Student: How does a binder grip a helical surface where leucines and alanines lie among charged side chains? The target is an HTH IS408-type domain-containing protein from Burkholderiaceae, and the design is a 78-residue minibinder.

Target: MRKIKEVLRLKLDARLSHEQIAAASDLSKGVVTKYVGLAAAAGLDWAAVQSLDDVTLQRCLLASPRSRASMYSPTLSSSITNCGARA

Starting binder: PKFSADEIYVMERYFERLIRRLKARNPRPSKADKEALMRRFRRFLKKNFGVDSEEEVMRIFEDSPELRRLLREFMALQ

Tutor: It has to cover the nonpolar patch while accommodating the polar groups around it, here using its first two helices. All structures and binding effects we discuss come from prediction, not laboratory measurement. Each variant is compared with the template, the best design so far.

Student: What do R21H and N48Q do together?

Tutor: The pair outperforms the starting design in silico and becomes the template. On helix 2, Q48 keeps asparagine's backbone hydrogen bond with target Q20 and adds a hydrogen bond to target E19, which loses its salt bridge to binder K47. On helix 1, H21 gives up arginine's salt bridge and only grazes target D26. This variant alone cannot divide the credit.

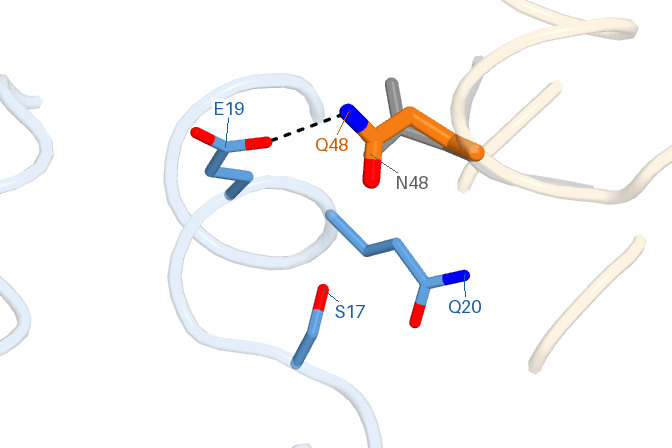
N48Q beside target S17, E19 and Q20, with the old side chain gray, the new one orange and target residues blue. In every panel, a dashed line is a polar contact in that particular model; the discussion ignores those that don't recur across predictions.

Student: What about R20L?

Tutor: Predicted affinity is essentially unchanged, so the template stays. Leucine loses the salt bridge to target D26 and finds no lasting partner. That bridge seems dispensable, perhaps because water competes well for exposed charges.

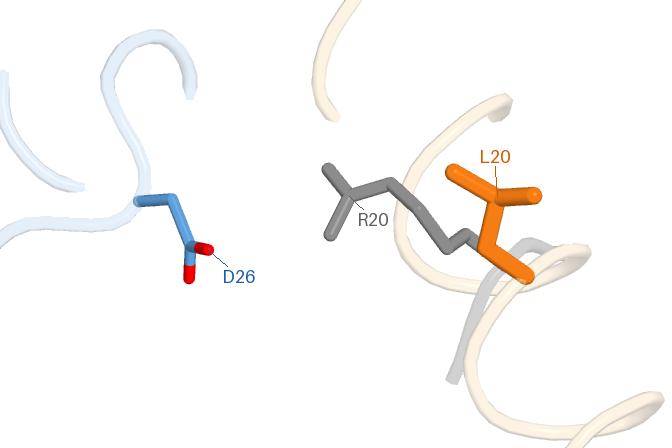
R20L with target D26.

Student: And Y9R?

Tutor: It underperforms in silico. The tyrosine on helix 1 hydrogen-bonds to target E6 and rests against E6 and L10. Arginine loses those contacts and brings a positive charge near the target's own R9, probably adding repulsion.

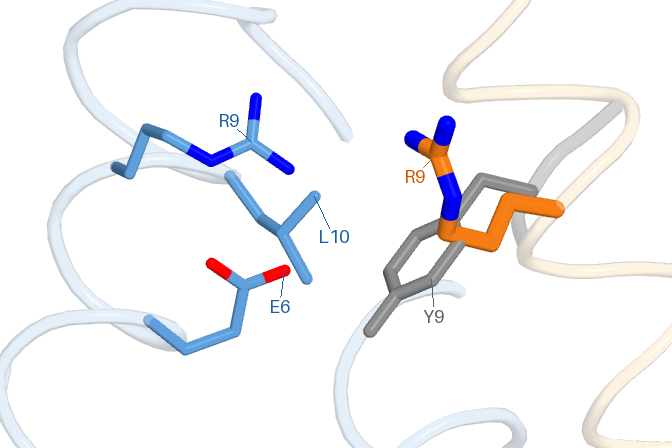
Y9R with target E6, R9 and L10.

Student: What happens with H21R?

Tutor: It ties with the template in silico and is not kept. Histidine only brushes target D26, and the restored arginine makes no stable contact. This points to N48Q as the source of the earlier gain.

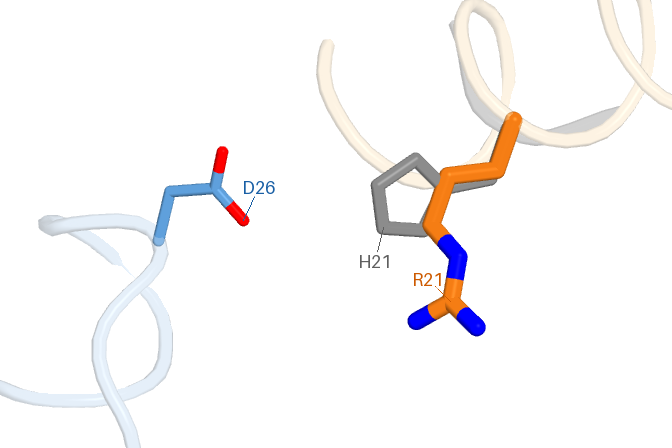
H21R with target D26.

Student: How do Y9F and R20E fare?

Tutor: Together they are expected to reduce affinity. Phenylalanine still lies against target L10 but, lacking the hydroxyl, loses the hydrogen bond and packing with target E6. Binder E20 cannot salt-bridge to target D26. Since R20L was tolerated, I suspect the missing hydroxyl, though the new negative charge could also matter.

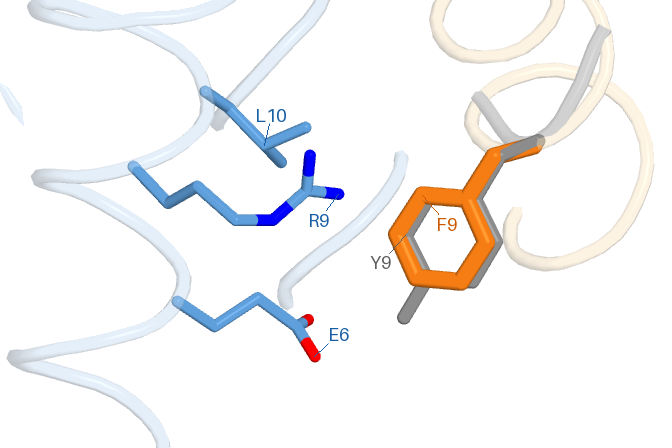
Y9F with target E6, R9 and L10.

Student: What does R17Q do?

Tutor: It is expected to enhance affinity and joins the template. Arginine, on helix 1, hydrogen-bonds to the backbone of target A22 and A23 and salt-bridges to D26. Glutamine bonds to the backbone of A24 and D26 instead, still packing against D26, while binder R20 also loses its bridge. A smaller, neutral side chain may fit better where the target's helix runs into a loop.

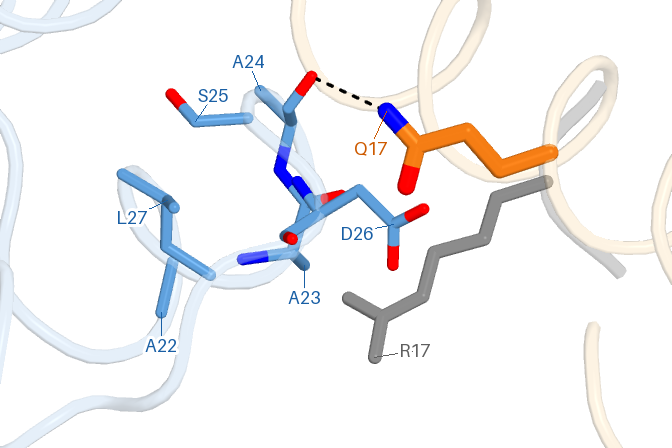
R17Q with target A22 through L27.

Student: What about V10I with Y14K?

Tutor: The pair underperforms badly in silico. In the template, V10 sits against target Q20 and A24, and Y14 covers target A23. The variant has no reliably predicted binding mode, so its contacts are unknown. Isoleucine might crowd the site, or lysine might put charge on a nonpolar surface, but neither is isolated.

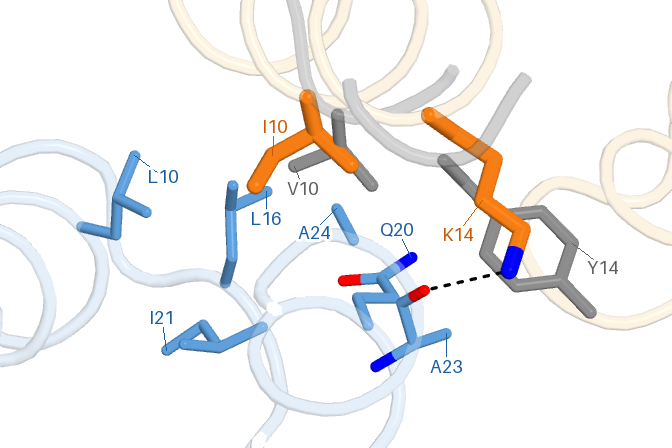
V10I and Y14K with target L10, L16, Q20, I21, A23 and A24.

Student: And Q48N?

Tutor: Affinity is expected to fall. Asparagine keeps the backbone bond with target Q20 but loses the hydrogen bond to target E19, presumably because it is one methylene shorter. Binder K47 regains its salt bridge to E19, which apparently does not compensate.

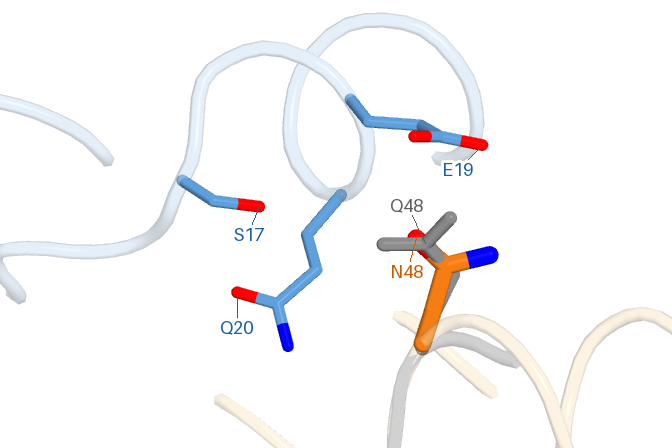
Q48N with target S17, E19 and Q20.

Student: How does F44V compare?

Tutor: It is expected to reduce affinity sharply. The ring on helix 2 lies against target A23, which valine hardly reaches. Binder V10 also loses contact with target Q20, and binder Q48 its bond to target E19, so the ring may brace the surrounding interface.

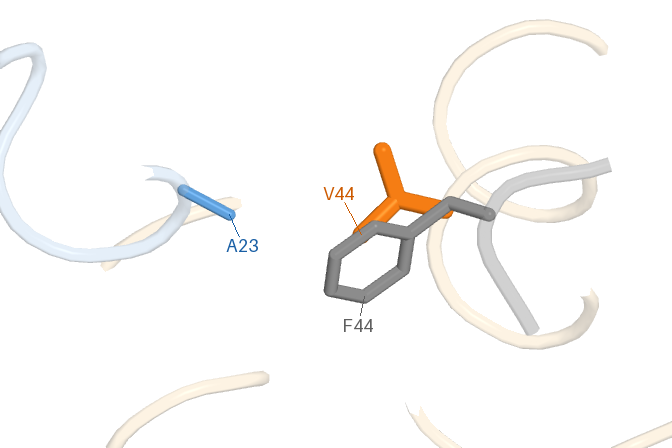
F44V with target A23.

Student: What comes of D6L?

Tutor: It underperforms by a wide margin in silico. The aspartate on helix 1 salt-bridges to target R9 and touches target A14. With leucine, the complex cannot be modelled confidently. Leucine has no charge to offer, so this particular bridge may help position the binder.

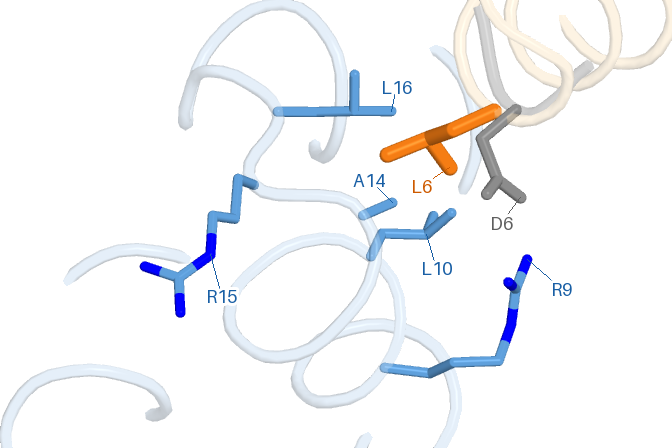
D6L, with the variant overlaid on the earlier design's pose, near target R9, L10, A14, R15 and L16.

Student: And K47E?

Tutor: No real change in affinity is expected, and the template stands. Neither side chain holds a steady contact with the target, which probably explains why reversing the charge matters so little.

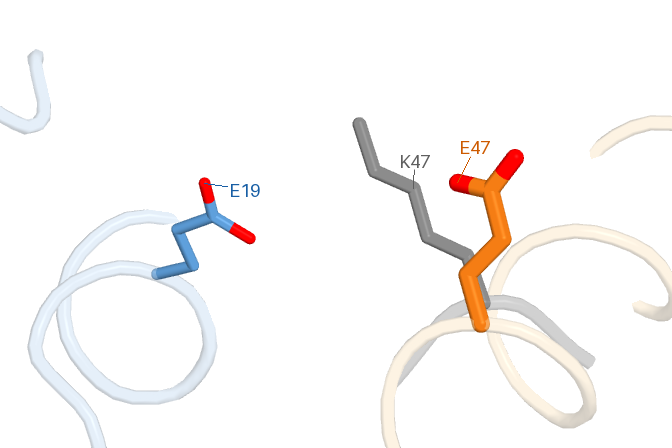
K47E with target E19.

Student: What about V10A?

Tutor: A large reduction in affinity is predicted. Valine nestles against target Q20 and A24, whereas alanine only skims these and L16. Removing two methyl groups probably leaves a gap in the middle of the interface.

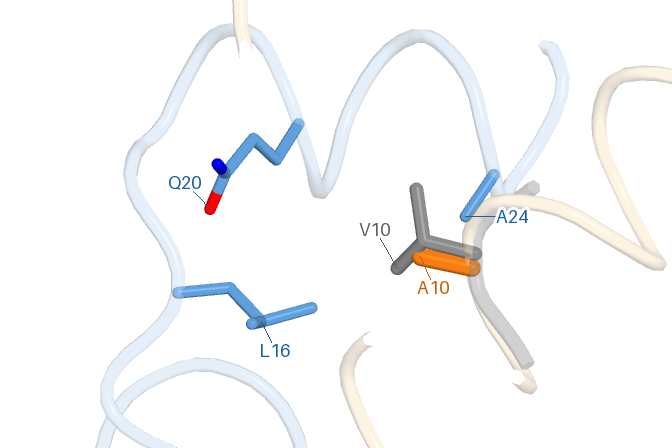
V10A with target L16, Q20 and A24.

Student: How do Y14L and Q17R do together?

Tutor: They underperform heavily in silico. Leucine still touches target A23, while arginine recovers its salt bridge to target D26 and a backbone bond to A23. Arginine was already the poorer choice at 17, and leucine may cover A23 less well than a flat ring, but their shares cannot be separated.

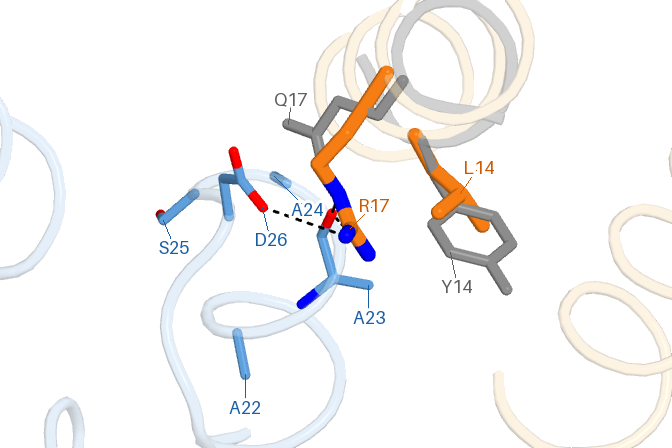
Q17R and Y14L with target A22 through D26.

Student: What does F49Y do?

Tutor: It is expected to reduce affinity greatly. Both rings, on helix 2, pack against target Q20, so the contacts do not explain the loss. The added hydroxyl may be awkward to bury.

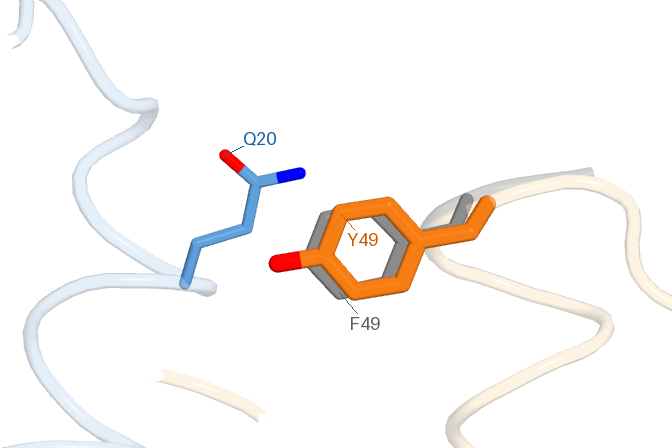
F49Y with target Q20.

Student: And K31R with Q48N?

Tutor: This variant underperforms in silico. Binder position 31 has no lasting target contact with either side chain. N48 again loses the hydrogen bond to target E19, and since Q48N alone also underperformed, it is the likely cause.

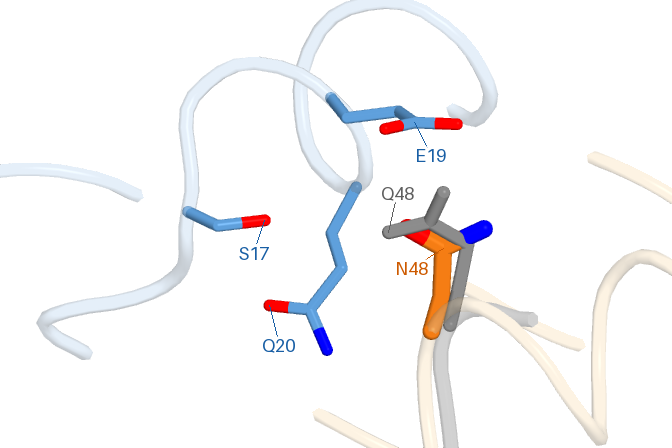
Q48N with target S17, E19 and Q20.

Student: What about Q17V?

Tutor: It outperforms the template in silico and replaces it. Valine gives up the backbone hydrogen bonds to target A24 and D26 yet still packs against D26. The order of arginine, glutamine, then valine suggests that compact packing matters more here than polar bonds, which carry a cost in shedding water.

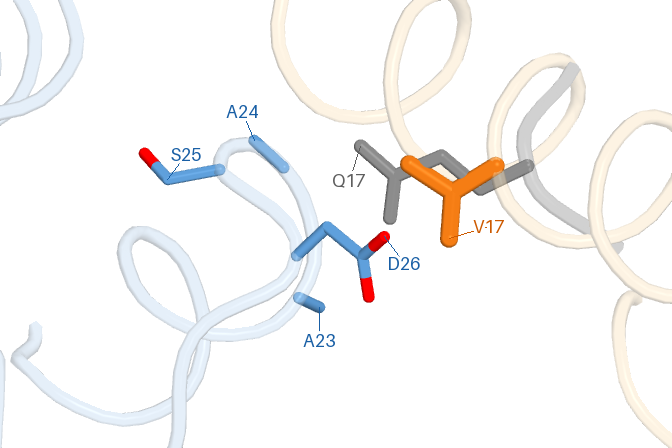
Q17V with target A23 through D26.

Student: How does F49Y fare on this template?

Tutor: It underperforms in silico, though less severely than before. Packing against target Q20 is again preserved, leaving the cause unclear, but both backgrounds favor phenylalanine.

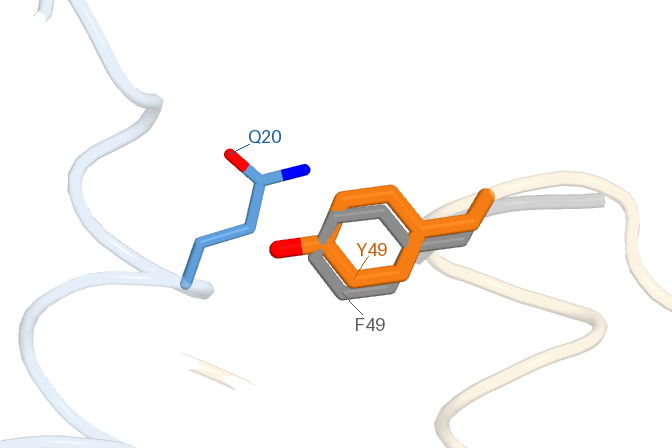
F49Y with target Q20.

Student: Which design is best overall?

Tutor: The one carrying R17V, R21H and N48Q, which far outperforms the start in silico. Its interface is confidently predicted, and H21 now hydrogen-bonds to target D26.

Final binder: PKFSADEIYVMERYFEVLIRHLKARNPRPSKADKEALMRRFRRFLKKQFGVDSEEEVMRIFEDSPELRRLLREFMALQ

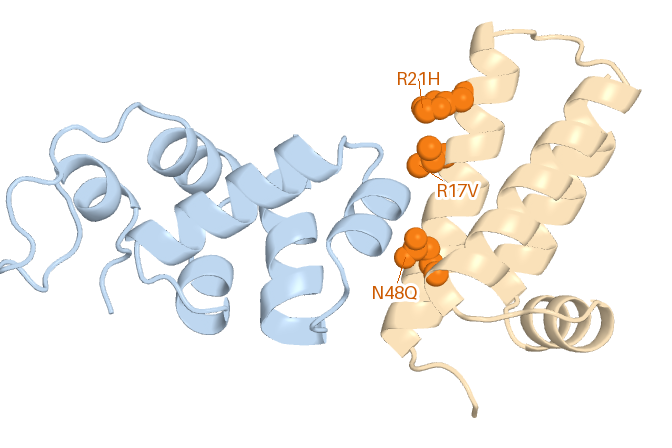
The final complex, with the target pale blue, the binder pale orange and side chains that differ from the start as orange spheres.

Student: So what does this target want from a binder?

Tutor: The predictions favor a closely fitted nonpolar center: binder V10 against target L16, Q20 and A24, F44 over target A23, and F49 against target Q20. Y14 also covers A23 and seems worth keeping, though it was never changed alone.

Around that center, they favor an acidic residue at binder position 6 facing target R9, tyrosine at 9 for target E6 and L10, glutamine at 48 to reach target E19, and a compact valine at 17 beside target D26. Binder positions 20, 21 and 47 appear more tolerant.

They disfavor shrinking binder residues 10, 44 or 48, putting leucine at 6 or arginine at 9, and adding a hydroxyl at 49. Salt bridges to target D26 or E19 bring no evident predicted benefit and do not appear worth sacrificing fit for.